The target was small ribosomal subunit protein uS10, from Bilateria.

Target sequence: MAFKDTGKAPVEAEVAIHRIRITLTSRNVKSLEKVCADLIRGAKEKSLKVKGPVRMPTKTLRITTRKTPCGEGSKTWDRFQMRIHKRLIDLHSPSEIVKQITSISIEPGVEVEVTIADA

Starting nanobody, numbered sequentially along the chain: EVQLVESGGGVVQPGGSLRLSCAASGFSSEIYAMYWYRQAAGIERELIASIYRDGRTDYVDSVKGRFTISRDNSENTMYLQMNSLRAEDTGLYYCTALSWEHRPGPFKAHFYWGQGTLVTVSS

Modelled complex:
Amino acid sequence: MAFKDTGKAPVEAEVAIHRIRITLTSRNVKSLEKVCADLIRGAKEKSLKVKGPVRMPTKTLRITTRKTPCGEGSKTWDRFQMRIHKRLIDLHSPSEIVKQITSISIEPGVEVEVTIADA
Amino acid sequence: EVQLVESGGGVVQPGGSLRLSCAASGFSSEIYAMYWYRQAAGIERELIASIYRDGRTDYVDSVKGRFTISRDNSENTMYLQMNSLRAEDTGLYYCTALSWEHRPGPFKAHFYWGQGTLVTVSS
Repeated sequence: MAFKDTGKAPVEAEVAIHRIRITLTSRNVKSLEKVCADLIRGAKEKSLKVKGPVRMPTKTLRITTRKTPCGEGSKTWDRFQMRIHKRLIDLHSPSEIVKQITSISIEPGVEVEVTIADA
Repeated sequence: EVQLVESGGGVVQPGGSLRLSCAASGFSSEIYAMYWYRQAAGIERELIASIYRDGRTDYVDSVKGRFTISRDNSENTMYLQMNSLRAEDTGLYYCTALSWEHRPGPFKAHFYWGQGTLVTVSS
């Protein structure tokens, strides 16, 4: 996968408006809601057309590890359950503007994924 | 993989100074922003300083005028100069970075965390 196919690498060099979907996920629902609100506020301040946030079903992850080889009988397992919350925000914007808004609004613990529908 | 390695922590007397460093390595795309977080015992981790790709910096009020964040772009190393240290500055200091990872399809913003470096301010 060459990053220089057709010049897509410098998309941010053009002020092209794209349909953009921002997918936000986090284990912390309060942080997720705050980041979403900040992103939407930032988008509206830049006069961008914005839709969302749309709530997606919460995903549950289960992680099983061994605690120690010498624990309480060496058959003890740690089981972790994590809930992953997910929101979608749709925008019409240049991709660079989305990256800028994201960098100012995002918090650690909130994962952001950007999909460009018509780049 | 991107790795962040902090150094420079230690024990210092009140009023003293320390310089923390954070070396970033293993990344395949540009680091868009870097941050320092601090965690004291019994307190949630707090953001104390930020530096962005355009050179802007931000600080929490409790460290303004005492701490200076800076970045050596040629080495992907970030620094935190801490002056006039106080007992309440004691804690574990984490370096973090925001990078955009390219994948087939979507672009993904990802935060990377260092292991932390301990700063103890005591007489």

Every structure and outcome here was predicted by computation, and none was measured.

Trial 1 made the substitution W100E in the binder's CDR3 loop, where Trp100 lay against target Lys99, Thr102 and Val114. In this binder, W100E greatly reduced predicted binding. The variant could not be placed reliably on the target. Glutamate might seem a good partner for lysine, but it probably could not replace the broad nonpolar surface of the indole ring.

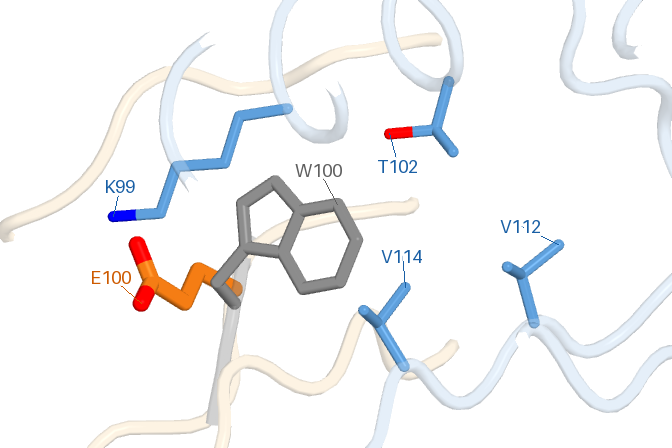
W100E near target Lys99, Thr102 and Val114, with the old side chain gray, the new one orange and target residues blue. Only one of the repeated predictions is pictured each time, with dashes for its possible hydrogen bonds; a bond that most other predictions lack is treated as absent in the text.

Trial 2 tried Y32V in CDR1, where Tyr32 hydrogen-bonded to target Glu96 and rested against Lys99 and Ser103. The prediction flagged a large affinity loss and gave no dependable binding geometry. Valine is short and has no hydroxyl, so it presumably gave up both the reach and the hydrogen bond.

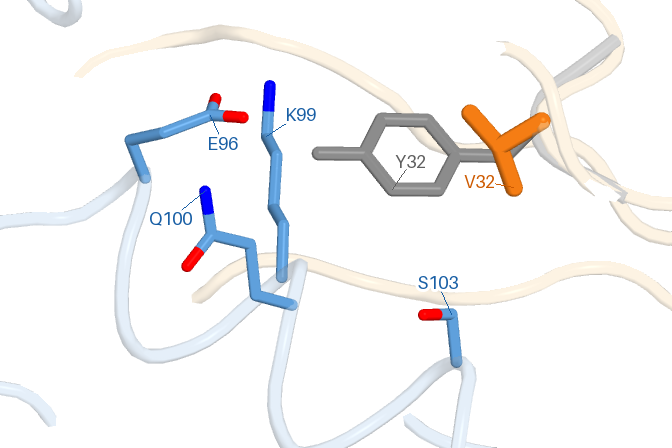
Y32V laid onto the earlier design's pose, beside target Glu96, Lys99 and Ser103.

Trial 3 replaced the same tyrosine, next to target Glu96 and Lys99, through Y32R. Modelled binding dropped steeply, and the binder's position became uncertain. Arginine is long and can pair with glutamate, which suggested that the ring itself mattered, or that a positive charge sat poorly near Lys99.

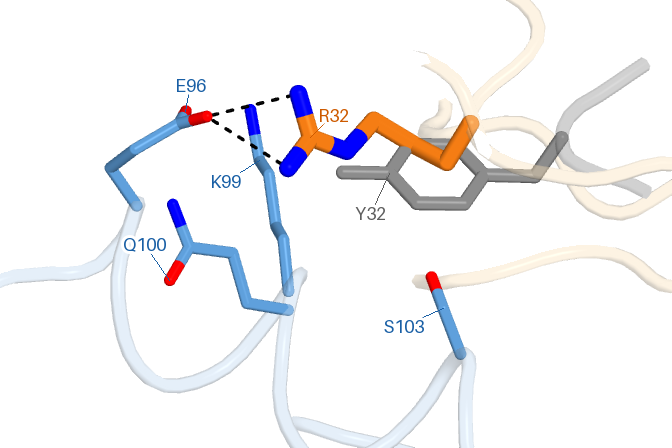
Y32R with target Glu96, Lys99, Gln100 and Ser103.

Trial 4 made K108R in CDR3, where Lys108 formed a salt bridge with target Glu111. The predicted effect was that binding got neither stronger nor weaker. Arg108 leaned on target Glu113 instead, while binder Tyr32 lost its contact with target Ser103 and binder Pro106 its contact with Thr115. The Glu111 bridge seemed dispensable here, but the substitution was not kept.

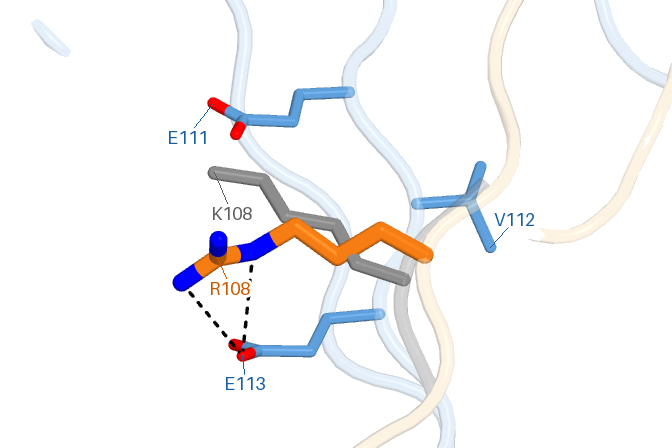
K108R with target Glu111, Val112 and Glu113.

Trial 5 returned, with W100R, to the tryptophan that covered target Lys99, Thr102 and Val114. In this binder, the substitution sharply reduced computed binding, leaving no trustworthy arrangement of the pair. With either charge faring badly, loss of aromatic packing was the simplest explanation.

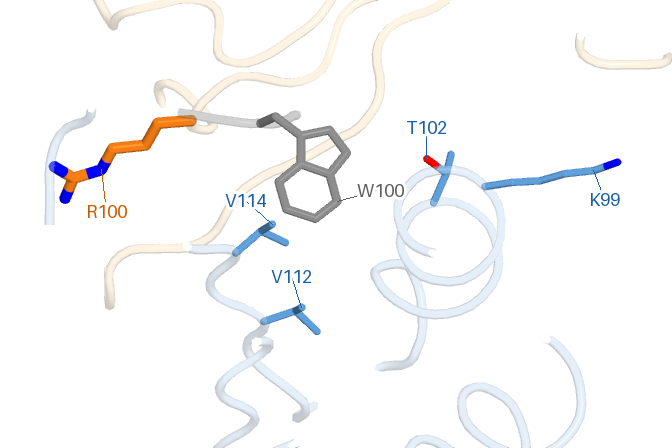
W100R with target Lys99, Thr102, Val112 and Val114.

Trial 6 combined Y35L, W100K and F111N. In CDR1, Tyr35 hydrogen-bonded to the backbone of target Ser103; in CDR3, Trp100 covered the patch around target Thr102, and Phe111 touched target Ile106, Glu107 and Pro108. The set was flagged for a large predicted affinity loss, with no reliable placement. Removing Trp100 might have sufficed, but the three effects could not be separated.

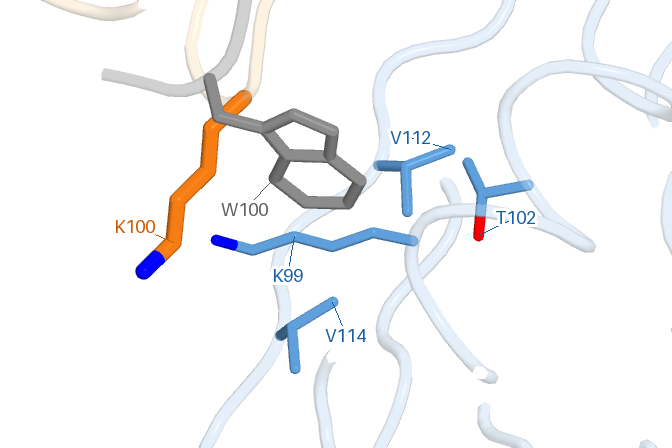
W100K laid onto the earlier design's pose, beside target Lys99, Thr102 and Val114.

Trial 7 made P106E in CDR3, where Pro106 sat against Glu113 and Thr115 on a target strand. Given P106E, predicted binding fell a long way, and the complex was poorly defined. A negative charge near Glu113 or a more flexible loop may have unsettled this particular design, but there were no dependable contacts to show which.

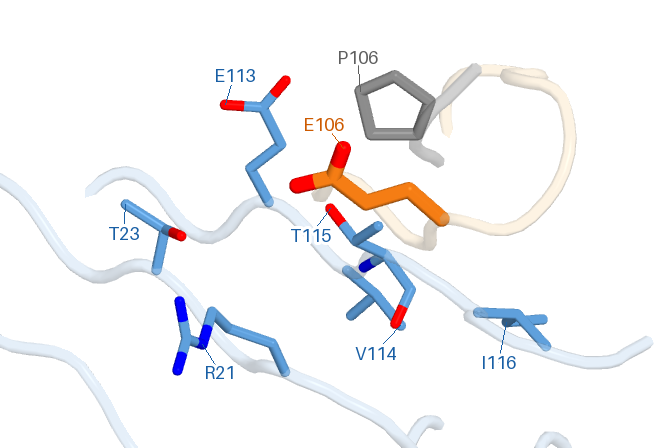
P106E laid onto the earlier design's pose, beside target Glu113, Val114 and Thr115.

Trial 8 tested F111R, at the phenylalanine lying on target Ile106, Glu107 and Pro108. The expected effect was much weaker binding, and no convincing docked position emerged. The largely nonpolar surface of isoleucine and proline probably suited a ring better than a charged group.

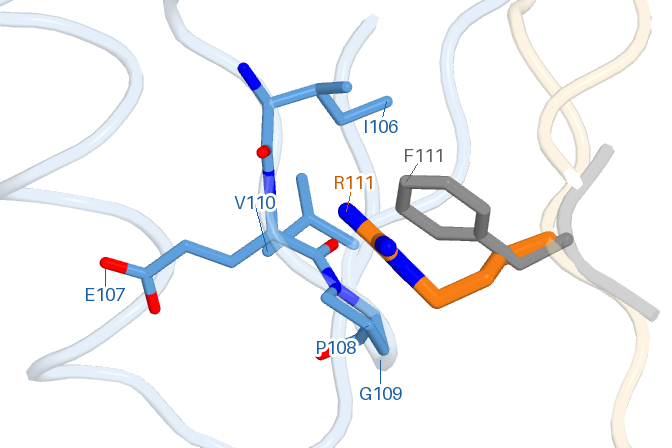
F111R laid onto the earlier design's pose, beside target Ile106, Glu107 and Pro108.

Trial 9 joined Y32N, F107Y and A109L. Binder Tyr32 bonded to target Glu96, while CDR3 residues Phe107 and Ala109 paired backbone to backbone with target Val114 and Val112, respectively; Phe107 also touched Ile116. In this binder, the combination reduced predicted binding and left the placement in doubt. Losing Tyr32 was a plausible cause, though not an isolated one. The starting sequence remained the best design so far.

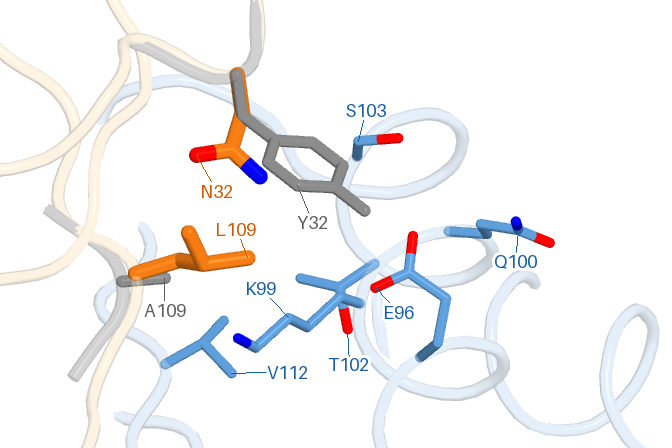
Y32N and A109L laid onto the earlier design's pose, beside target Glu96, Lys99, Ser103 and Val112.

Trial 10 made S28T in CDR1, with H102E and F107V in CDR3. Neither Ser28 nor His102 touched the target consistently, whereas Phe107 met target Ile116 and the Val114 backbone. The prediction flagged an affinity gain, and all three substitutions entered the best design so far. Val107 kept the backbone bond without touching Ile116, Thr28 and Glu102 found no lasting partner, and binder Pro106 lost contact with target Thr115. Valine's preference for strand conformations may have helped, but the contacts did not explain the gain.

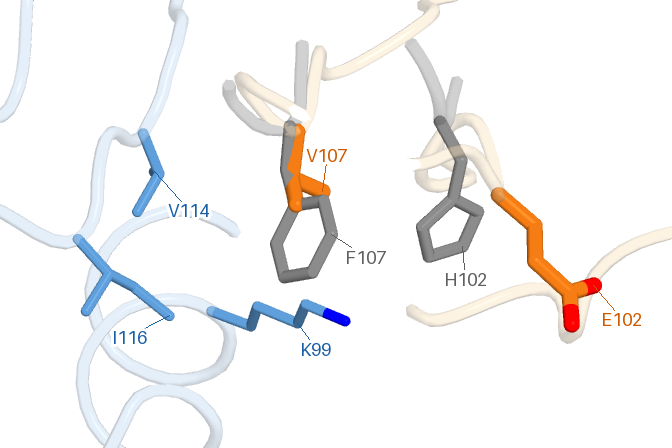
F107V and H102E with target Lys99, Val114 and Ile116.

Trial 11 applied P106E to this new background, in which Pro106 touched only target Glu113. Modelled binding stayed about level, and proline was retained. Glu106 lay against Glu113, bringing like charges together, while binder Gly105 gained a backbone hydrogen bond with target Ile116. These effects may have cancelled. As comparison with trial 7 showed, a substitution's effect could depend on the surrounding sequence.

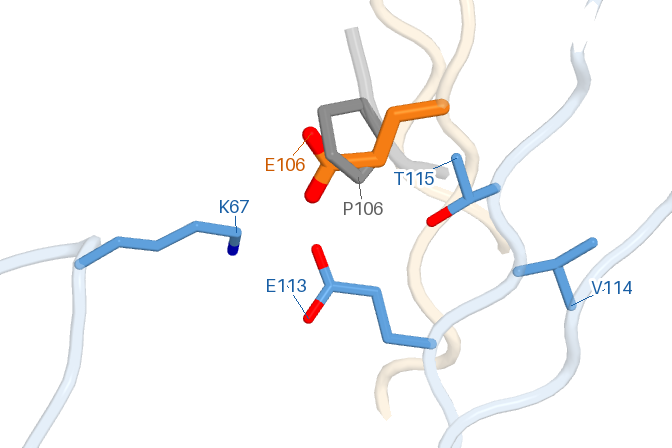
P106E with target Lys67, Glu113, Val114 and Thr115.

Trial 12 made R56L in CDR2, where Arg56 rested on Ile104 of the target helix. The computed effect was that binding got far weaker, with no secure position for the binder. Leucine ordinarily suits isoleucine, so this contact did not account for the loss; arginine's length or charge may have mattered.

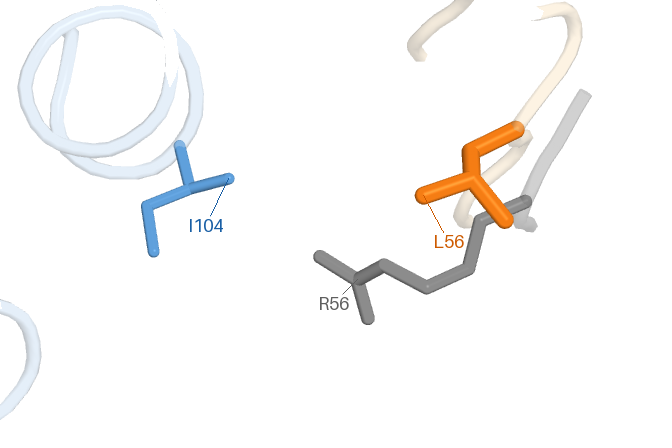
R56L with target Ile104.

Trial 13 tried P106S, again replacing the proline beside target Glu113. In this binder, P106S boosted predicted binding and was carried into the best design so far. Ser106 hydrogen-bonded to Glu113 and lay against both it and Thr115. Binder Gly105 gained a backbone bond with target Ile116, binder Tyr32 bonded to the Gln100 backbone, and binder Val107 reached Lys99. Since glutamate had also allowed the Gly105 bond, removing proline probably let the loop pair further along the strand, and serine did so without charge repulsion.

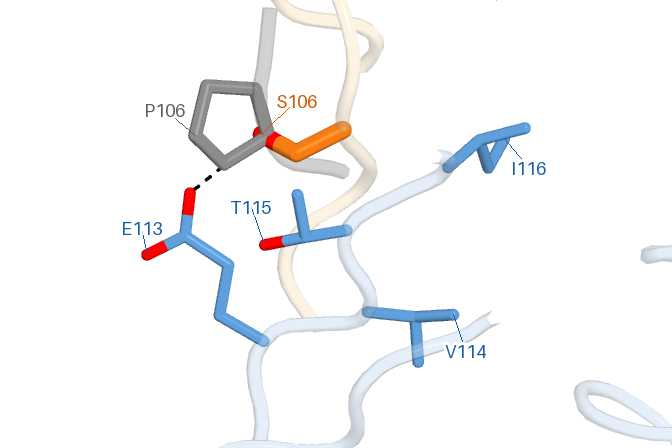
P106S with target Glu113, Val114, Thr115 and Ile116.

Trial 14 combined Y32H, K108I and A109W. Tyr32 engaged target Glu96, Lys99, Gln100 and Ser103, Lys108 bridged to target Glu111, and Ala109 paired with the target's Val112 backbone. A large affinity loss was flagged in the prediction, and the binding geometry was unresolved. Tryptophan may have crowded the paired backbones, although replacing Tyr32 could have been enough.

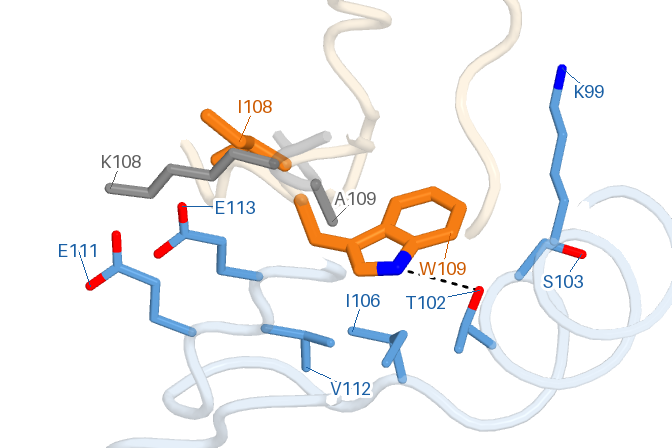
A109W and K108I with target Thr102, Ile106, Glu111 and Val112.

Trial 15 made S29Y, R53A and V107M. Ser29 in CDR1 had no regular target partner, Arg53 in CDR2 formed a salt bridge with target Glu96, and Val107 touched target Lys99 and Val114. Given these substitutions, predicted binding dropped. Met107 kept valine's contacts and added target Ser95 and Val98, but neither Tyr29 nor Ala53 engaged the target steadily, and binder Ser106 lost its hydrogen bond to Glu113. The lost polar interactions may have outweighed the extra packing.

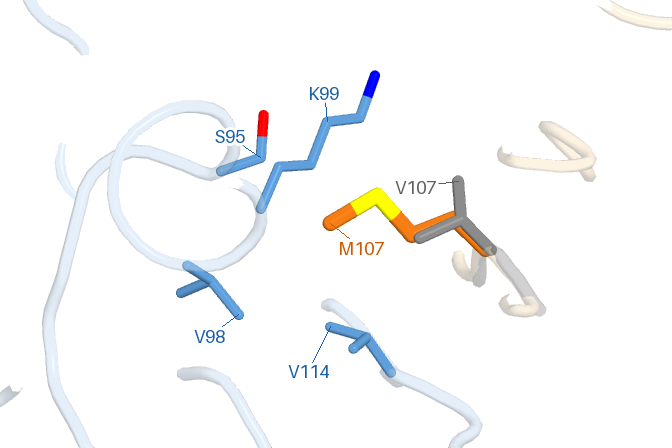
V107M with target Ser95, Val98, Lys99 and Val114.

Trial 16 brought R103Y, G105N and K108H into CDR3. Arg103 and Lys108 formed salt bridges with target Glu113 and Glu111, respectively, and Gly105 bonded to the target's Ile116 backbone. The expected effect was that binding got much weaker. Tyr103 held no stable contact, Asn105 and His108 only grazed the target, and binder Ser106 parted from Glu113. Removing positive charges from beside an acidic strand probably hurt, as might losing glycine's flexibility, but neither cause was isolated.

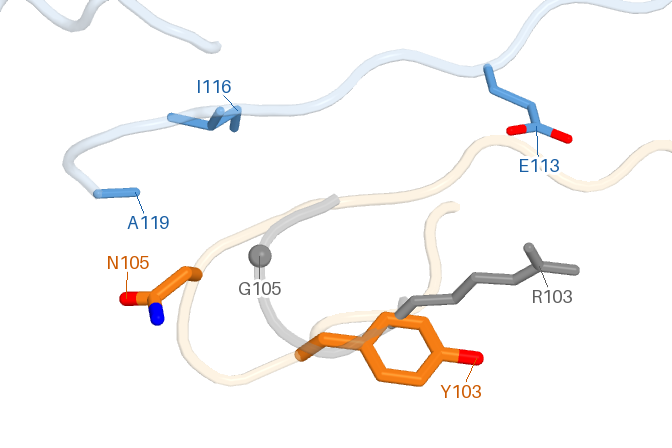
G105N and R103Y with target Glu113, Ile116 and Ala119.

The best design overall came from trial 13 and carried S28T, H102E, P106S and F107V. Its predicted binding was far better than that of the start, and its interface was modelled with moderate confidence.

Final sequence: EVQLVESGGGVVQPGGSLRLSCAASGFTSEIYAMYWYRQAAGIERELIASIYRDGRTDYVDSVKGRFTISRDNSENTMYLQMNSLRAEDTGLYYCTALSWEERPGSVKAHFYWGQGTLVTVSS

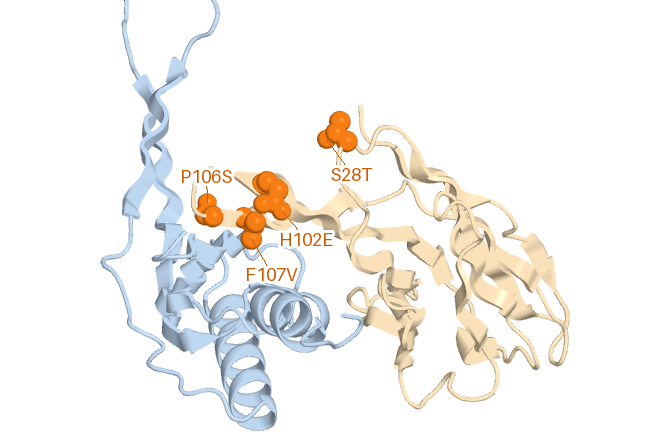
The whole final complex, with the target pale blue, the binder pale orange and side chains that differ from the start as orange spheres.

The predictions favored a binder that held both the target's helix and its neighbouring strand. At the helix, they favored aromatic side chains: binder Tyr32 bonding to Glu96, Trp100 spanning from Lys99 and Thr102 to Val114 on the strand, and Tyr35 and Tyr52 meeting Ser103. Opposite charges accompanied these rings, with binder Arg53 at target Glu96 and, in the final model, binder Glu102 at target Lys99, though neither position was tested alone.

Along the strand, they favored backbone pairing through binder positions 105, 107 and 109, held by compact glycine, valine and alanine, with a small, uncharged hydrogen-bond donor at 106. Positive side chains at binder 103 and 108 matched target Glu113 and Glu111, while binder Phe111 and framework Trp113 covered target Ile106 and Pro108 in the connecting loop. The clearest changes to avoid, by these predictions, were replacing Tyr32, putting a charge in place of Trp100 or Phe111, and exchanging Arg56 for leucine.